# Reading an antibody interface, replacement by replacement

The starting design is an antibody Fv that sits against helices and an adjoining loop of a homeodomain phBC6A51-type domain-containing protein from Methanosarcina. All structures and binding effects here come from computational prediction, not laboratory measurement.

Target: MENFKWTPLKYRAAFLLATELKKYYEIADMLGVTVQTLWNWRQNKEFSREVKRISDAETRAWLKSRARF

Starting design: VH: EVQLVESGGGLVQPGGSLRLSCAASGFTFSNYYMNWVRQAPGKGLEWVSYINFDSFSIYYADSVKGRFTISRDNAKNSLYLQMNSLRAEDTAVYYCARDNLIKIGGFTISDMDYWGQGTLVTVSS VL: DIVMTQSPLSLPVTPGEPASISCRSSQSLLQIEGKAKLDWYLQKPGQSPQLLIYLVSNRFSGVPDRFSGSGSGTDFTLKISRVEAEDVGVYYCMQDVDKPTFGQGTRLEIK

This is the structural model for those sequences.
Amino acid sequence: MENFKWTPLKYRAAFLLATELKKYYEIADMLGVTVQTLWNWRQNKEFSREVKRISDAETRAWLKSRARF
Amino acid sequence: EVQLVESGGGLVQPGGSLRLSCAASGFTFSNYYMNWVRQAPGKGLEWVSYINFDSFSIYYADSVKGRFTISRDNAKNSLYLQMNSLRAEDTAVYYCARDNLIKIGGFTISDMDYWGQGTLVTVSS
Amino acid sequence: DIVMTQSPLSLPVTPGEPASISCRSSQSLLQIEGKAKLDWYLQKPGQSPQLLIYLVSNRFSGVPDRFSGSGSGTDFTLKISRVEAEDVGVYYCMQDVDKPTFGQGTRLEIK
């Protein structure tokens, strides 16, 4: 049994962490969770992989847009 | 050359009000969060408040919540602190500080990289 | 909220000797890939604070390499390999995981 389970809230958290230029406390407040809860999720390898995946996709899209010029 | 210049400090009686200003130059003001940090005479640093790029996200230390209001005017490159219901324990030098919030590789870095010279507020009967 | 505790509060040092300042947080400052939101600031006599070290161990622009930071979890250290006269002042650690809080400061003096 997996001890980590994805939820809609966790997906939203990963997206905000990857894409928003906000302080950690602000993102926790937006999600209605404590900073500690958000940071505990951030320590999980599957969660961190998703944050990185979204962050890398953002970078790739930016590079493609720039290359058109 | 980043510059931050505070003004508006002075002597005020308990229960009074003051408005502090911070004039910014040498950088794109609207790209930075801004902080107020204070230092009571002979004491350490205490964070007071910060405000995000567009003023939609604002936070206060519990000691000033409900009495102080942070605001910014990006067109004038200026940061403000309205201080109401002042108490003796609010006596301090007040600094504005630029918050360099950036994202690198899925991490957010946030630190107060440039500070003004401060303005003294004295609350005394 | 997160309390930051520094030791020593007063640190007299002979010029040319090393110095070490400790900072302890009341809660873990949570690290990802060796990065915690822990900064060090220096306030020289009569001046505003200035950023020295960010994310535990990264020197800010213009900070000499004799300054170094380390630590994890709740325990962090600022070291100066050889103290110079210009290093006199009060050193503060600060966390930015929650609302920002500073340590009480360590006053470094030349003896």

Binder residues carry HC (heavy chain) or LC (light chain), numbered sequentially along each; unprefixed residues are the target's. K23, in the target's loop, forms salt bridges with HC D99 and LC D96 and a hydrogen bond with HC S110. HC Y33 and HC Y59 hydrogen-bond to the helical E26 and D29, respectively, while CDR-L1 rests against W39 and R42. Each candidate is compared with the parent, the best design so far.

## 1. HC 106 and LC 99

What should we expect from HC G106Y + LC K99L? Stronger predicted binding. In CDR-H3, the tyrosine keeps glycine's backbone hydrogen bond to R42, adds hydrogen bonds to K52 and D56, and lies against K52 and S55. The leucine in CDR-L3 contacts Y25, as lysine did. The added reach may help, though neither replacement is tested alone. This candidate becomes the parent.

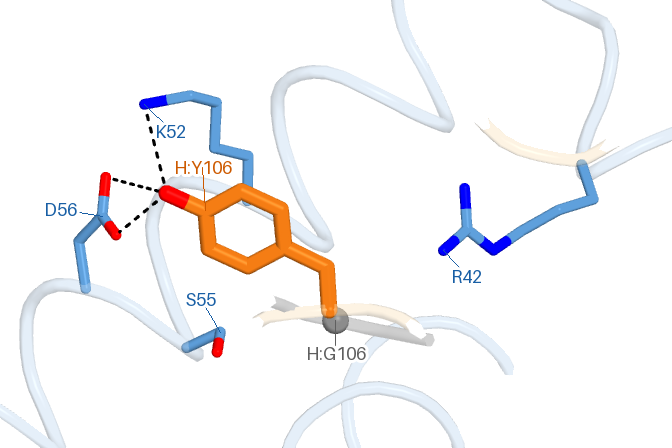
HC G106Y near R42, K52, S55 and D56, with the old side chain gray, the new orange and target residues blue. In every panel, a dashed line is a polar contact in that particular model; the description keeps to bonds found in a majority of the models.

## 2. HC 57 and HC 99

Could HC S57E + HC D99G boost affinity? No, predicted binding falls sharply, and no reliable pose emerges. Glycine cannot keep the salt bridge to K23, and glutamate puts a negative charge where CDR-H2's serine hydrogen-bonded to the acidic E26. Either could be responsible.

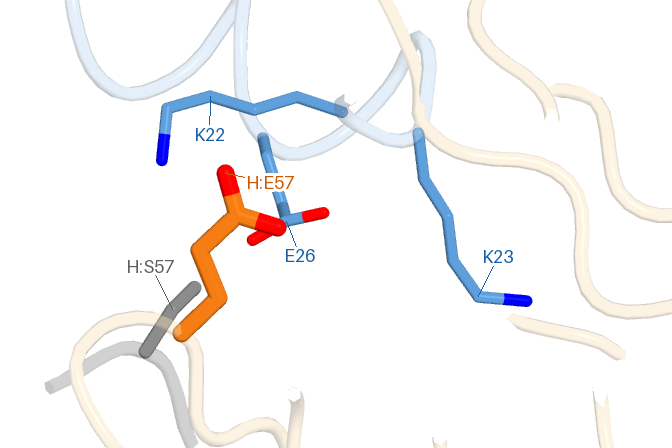
HC S57E, overlaid on the parent's pose, near K22, K23 and E26.

## 3. HC 108 and LC 30

True or false: HC T108S + LC L30S changes binding very little? True, in the model. HC S108 gives up threonine's packing and backbone hydrogen bond with Y24, while LC S30 trades packing on W39 for a backbone hydrogen bond to it. Gains and losses may offset. The parent stays.

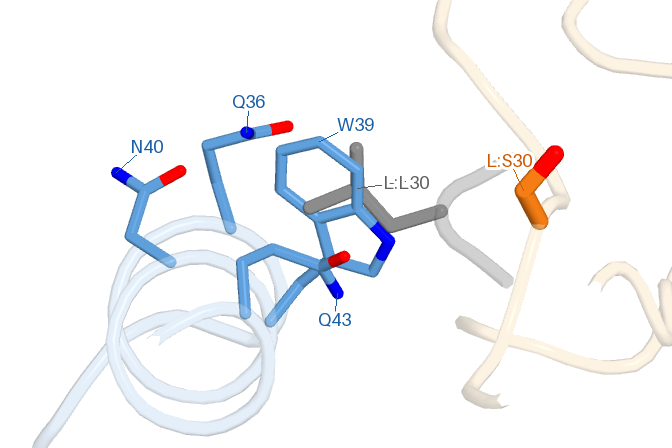
LC L30S near Q36, W39, N40 and Q43.

## 4. HC 59 and LC 30

How does HC Y59P + LC L30F affect binding? It is expected to weaken it. Proline still meets Y25 but loses tyrosine's contacts with E26 and D29, and HC S57's hydrogen bond to E26 disappears. Phenylalanine covers Q36 as well as W39, apparently without compensating.

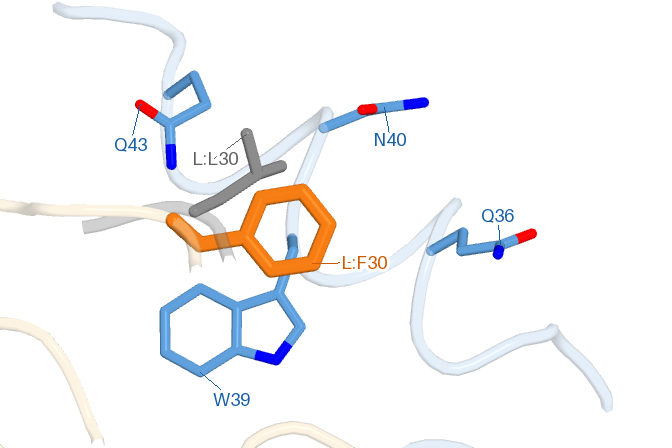
LC L30F near Q36, W39, N40 and Q43.

## 5. HC 50 and HC 101

Might HC Y50I + HC L101Y tighten the complex? No, the prediction is far poorer, with no trustworthy pose. In the parent, HC Y50 rests on K23 and HC L101 on L21 and K22. Reshaping both may spoil the fit around this loop.

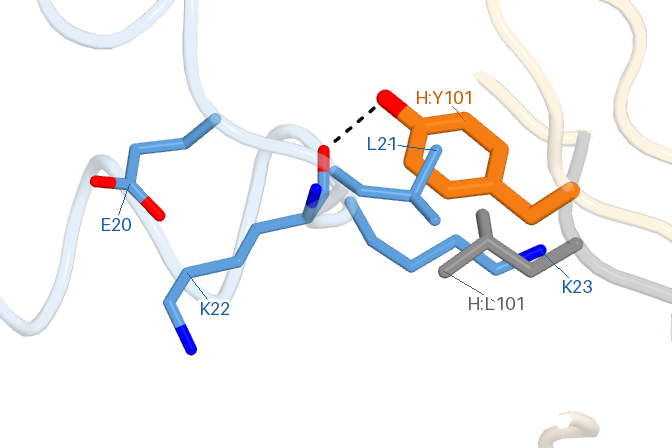
HC L101Y near E20, L21, K22 and K23.

## 6. HC 107 and LC 98

Is it true that HC F107W + LC D98E makes little difference? Yes, predicted binding holds level. Tryptophan only grazes Y24, like phenylalanine, and brushes R42. Glutamate keeps aspartate's charge but loosens its contact with Y25. Neither is carried forward.

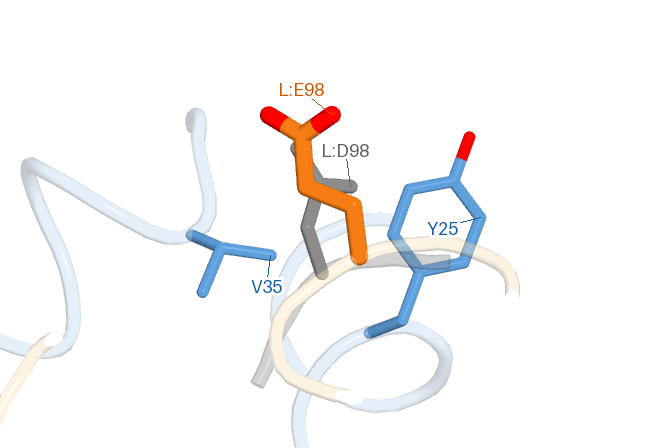
LC D98E near Y25 and V35.

## 7. HC 52 and HC 108

What is the expected effect of HC N52I + HC T108D? A large loss of binding, with the pose left uncertain. HC N52 only skims E26, whereas HC T108 lies against Y24. A greasy group beside an acid, or a charge against an aromatic ring, could each be costly.

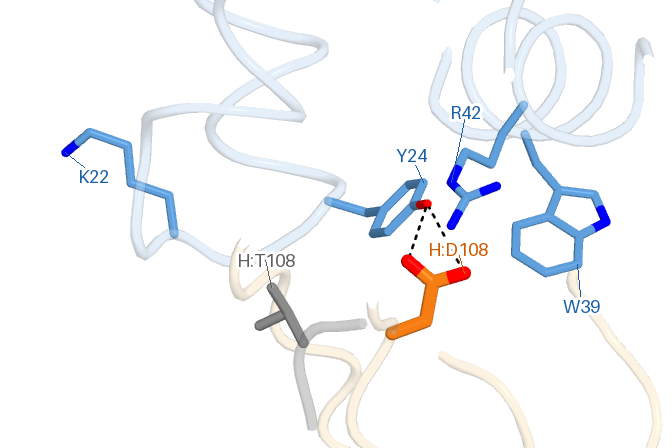
HC T108D near K22, Y24, W39 and R42.

## 8. HC 102 and HC 107

Could HC I102F + HC F107V strengthen binding? No, it is predicted to stay about level. Before and after, these CDR-H3 positions scarcely reach L21 and Y24, respectively, which may explain their tolerance. The parent is retained.

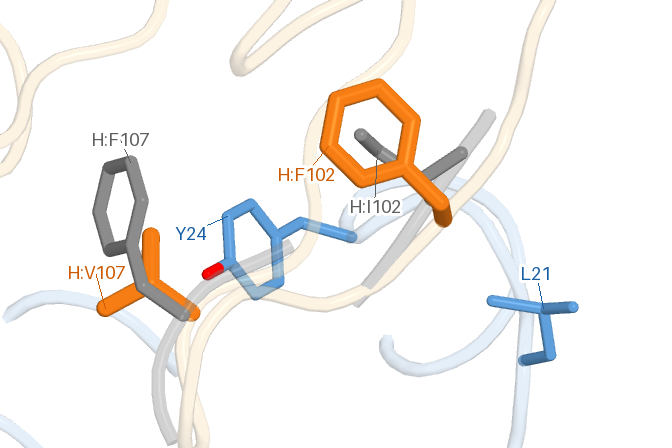
HC F107V and HC I102F near L21 and Y24.

## 9. HC 59 and HC 99

True or false: HC Y59R + HC D99Q hardly matters? False; modelled binding deteriorates. Arginine forms a salt bridge with D29 but gives up the ring's packing along Y25, E26 and D29. Glutamine reduces the K23 salt bridge to a hydrogen bond, and HC S110 lets go of K23. New hydrogen bonds elsewhere seem insufficient repayment.

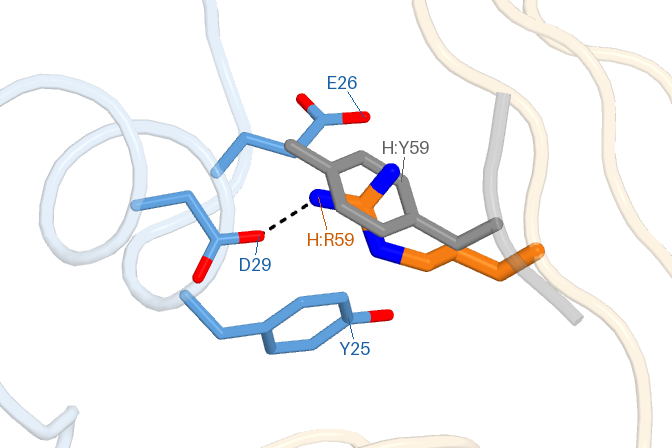
HC Y59R near Y25, E26 and D29.

## 10. HC 99 and LC 98

What does HC D99Y + LC D98E do? It is expected to diminish binding greatly. Tyrosine touches and hydrogen-bonds to K23 but offers no countercharge, and glutamate makes only glancing contacts. Hydrogen bonds from HC S110 to K23 and HC Y106 to R42 vanish. Since candidate 6 tolerates LC D98E, suspicion falls on HC D99Y.

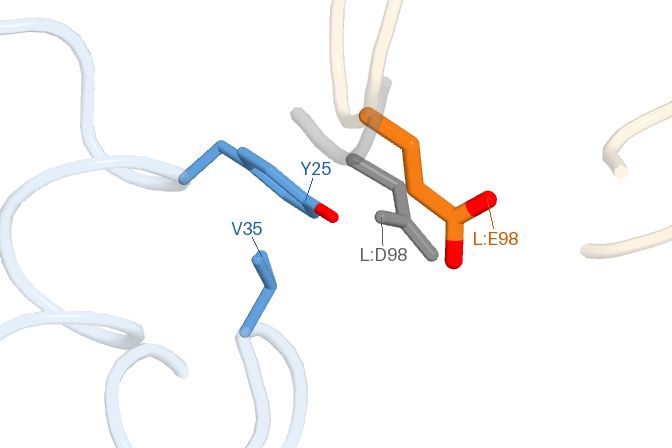
LC D98E beside Y25 and V35.

## 11. HC 103 and LC 98

Can HC K103S + LC D98N raise affinity? No, predicted affinity drops steeply. The CDR-H3 lysine hydrogen-bonds to the backbone of L17 and E20, where a helix ends and exposed carbonyls typically welcome positive charge. Serine loses those bonds and most contact with L21. Asparagine preserves the Y25 contact, making the missing lysine the likelier cause.

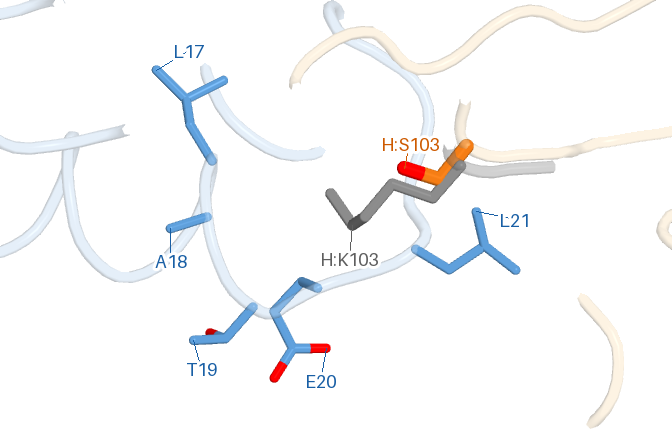
HC K103S near L17, A18, T19, E20 and L21.

## 12. HC 102 and HC 107

Is it true that HC I102R + HC F107W has little effect? No, predicted binding improves. Tryptophan now lies against R42, a favorable kind of aromatic-cation pairing, as LC I32 leaves R42 and W39. Arginine, like isoleucine, only brushes L21, and HC K103 adds a hydrogen bond to A18's backbone. HC F107W brings no gain in candidate 6, so the combination may matter. This becomes the parent.

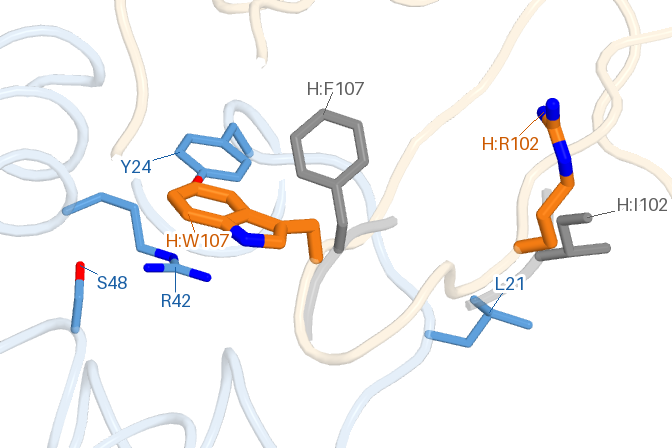
HC F107W and HC I102R near L21, Y24, R42 and S48.

## 13. HC 52 and LC 97

What follows from HC N52D + LC V97E? Weaker predicted binding. Aspartate brings a like charge close to E26, and HC S110 loses its hydrogen bond to K23. In CDR-L3, glutamate keeps valine's contact with W39 but probably suits that ring less well.

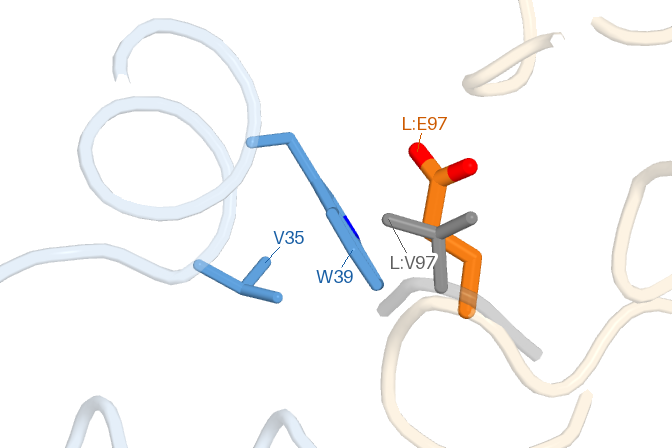
LC V97E near V35 and W39.

## 14. HC 59 and HC 106

Could HC Y59F + HC Y106T enhance binding? No, the model shows little change, so the parent stays. Phenylalanine loses the hydrogen bond to D29 but preserves the packing. Threonine keeps the K52 contact and the backbone bond to R42, and adds another hydrogen bond to R42. A ring appears optional at HC 106.

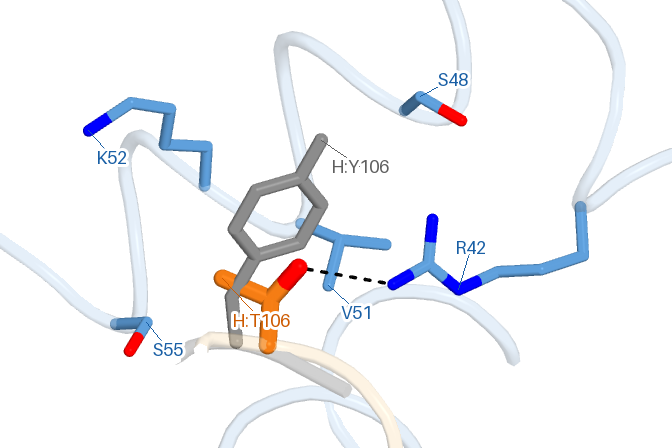
HC Y106T near R42, S48, V51, K52 and S55.

## 15. HC 101 and HC 110

True or false: HC L101R + HC S110D leaves binding much the same? False; it is predicted to deteriorate badly. Aspartate turns serine's hydrogen bond with K23 into a salt bridge, and arginine pairs with E26. But arginine also loses leucine's K22 contact and approaches the positive K23, while HC Y33 loses both K23 and E26. That disruption may outweigh the new pairs.

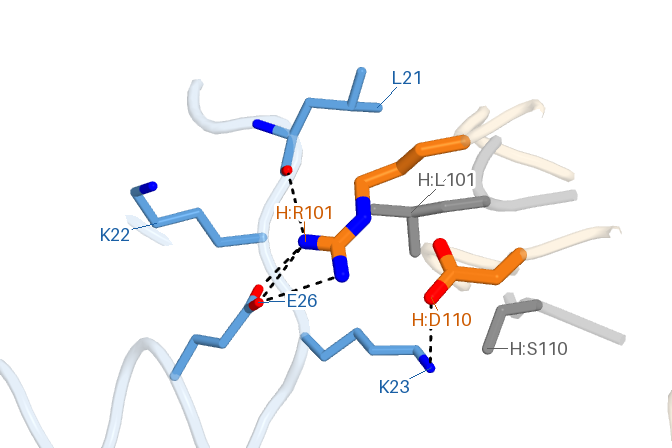
HC L101R and HC S110D near L21, K22, K23 and E26.

## 16. HC 59 and LC 28

What should HC Y59F + LC S28Y do to binding? Very little, by prediction. Phenylalanine again keeps the packing without the D29 hydrogen bond, suggesting the ring matters more than the hydroxyl. In CDR-L1, tyrosine loses serine's backbone bond to W39 and just brushes Q36. Neither is kept.

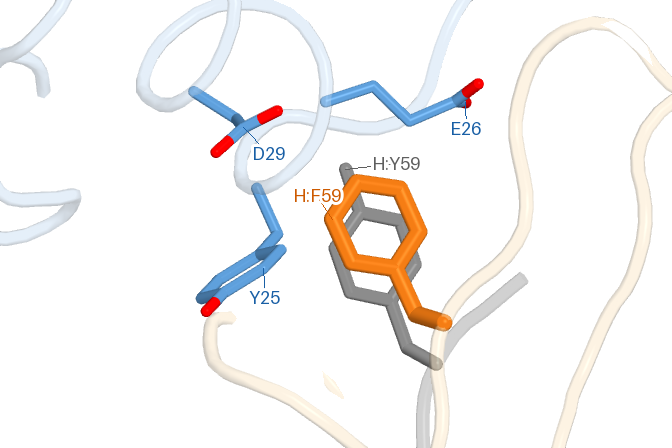
HC Y59F near Y25, E26 and D29.

## What this target wants

The best design is candidate 12, carrying HC I102R + HC G106Y + HC F107W + LC K99L. Its predicted binding is far better than the starting design's, with moderate confidence in the interface.

Final design: VH: EVQLVESGGGLVQPGGSLRLSCAASGFTFSNYYMNWVRQAPGKGLEWVSYINFDSFSIYYADSVKGRFTISRDNAKNSLYLQMNSLRAEDTAVYYCARDNLRKIGYWTISDMDYWGQGTLVTVSS VL: DIVMTQSPLSLPVTPGEPASISCRSSQSLLQIEGKAKLDWYLQKPGQSPQLLIYLVSNRFSGVPDRFSGSGSGTDFTLKISRVEAEDVGVYYCMQDVDLPTFGQGTRLEIK

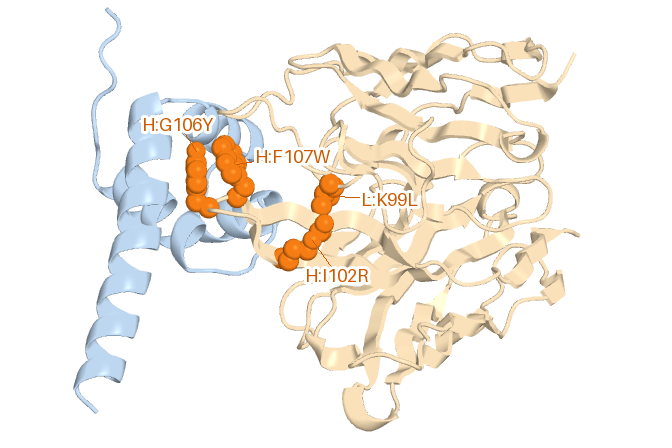
The final complex, target pale blue and binder pale orange, with side chains changed from the start as orange spheres.

Because replacements come in pairs, individual roles remain inferences. Around the target's loop, the predictions favor aspartate at HC 99 facing K23, supported by HC Y33, HC Y50 and HC S110, with leucine at HC 101 and lysine at HC 103 reaching the backbone. They favor an aromatic ring at HC 59 along Y25, E26 and D29, tyrosine or threonine at HC 106 between R42 and K52, and tryptophan at HC 107 against R42, accompanied by HC R102. The light chain covers W39 and Y25, with leucine at LC 99 on the latter.

They disfavor acids at HC 52 or HC 57 near E26, at HC 108 near Y24 or at LC 97 on W39, and bulkier residues at HC 101. Above all, they argue against giving up the charges at HC 99 and HC 103, or trading established packing for a new salt bridge.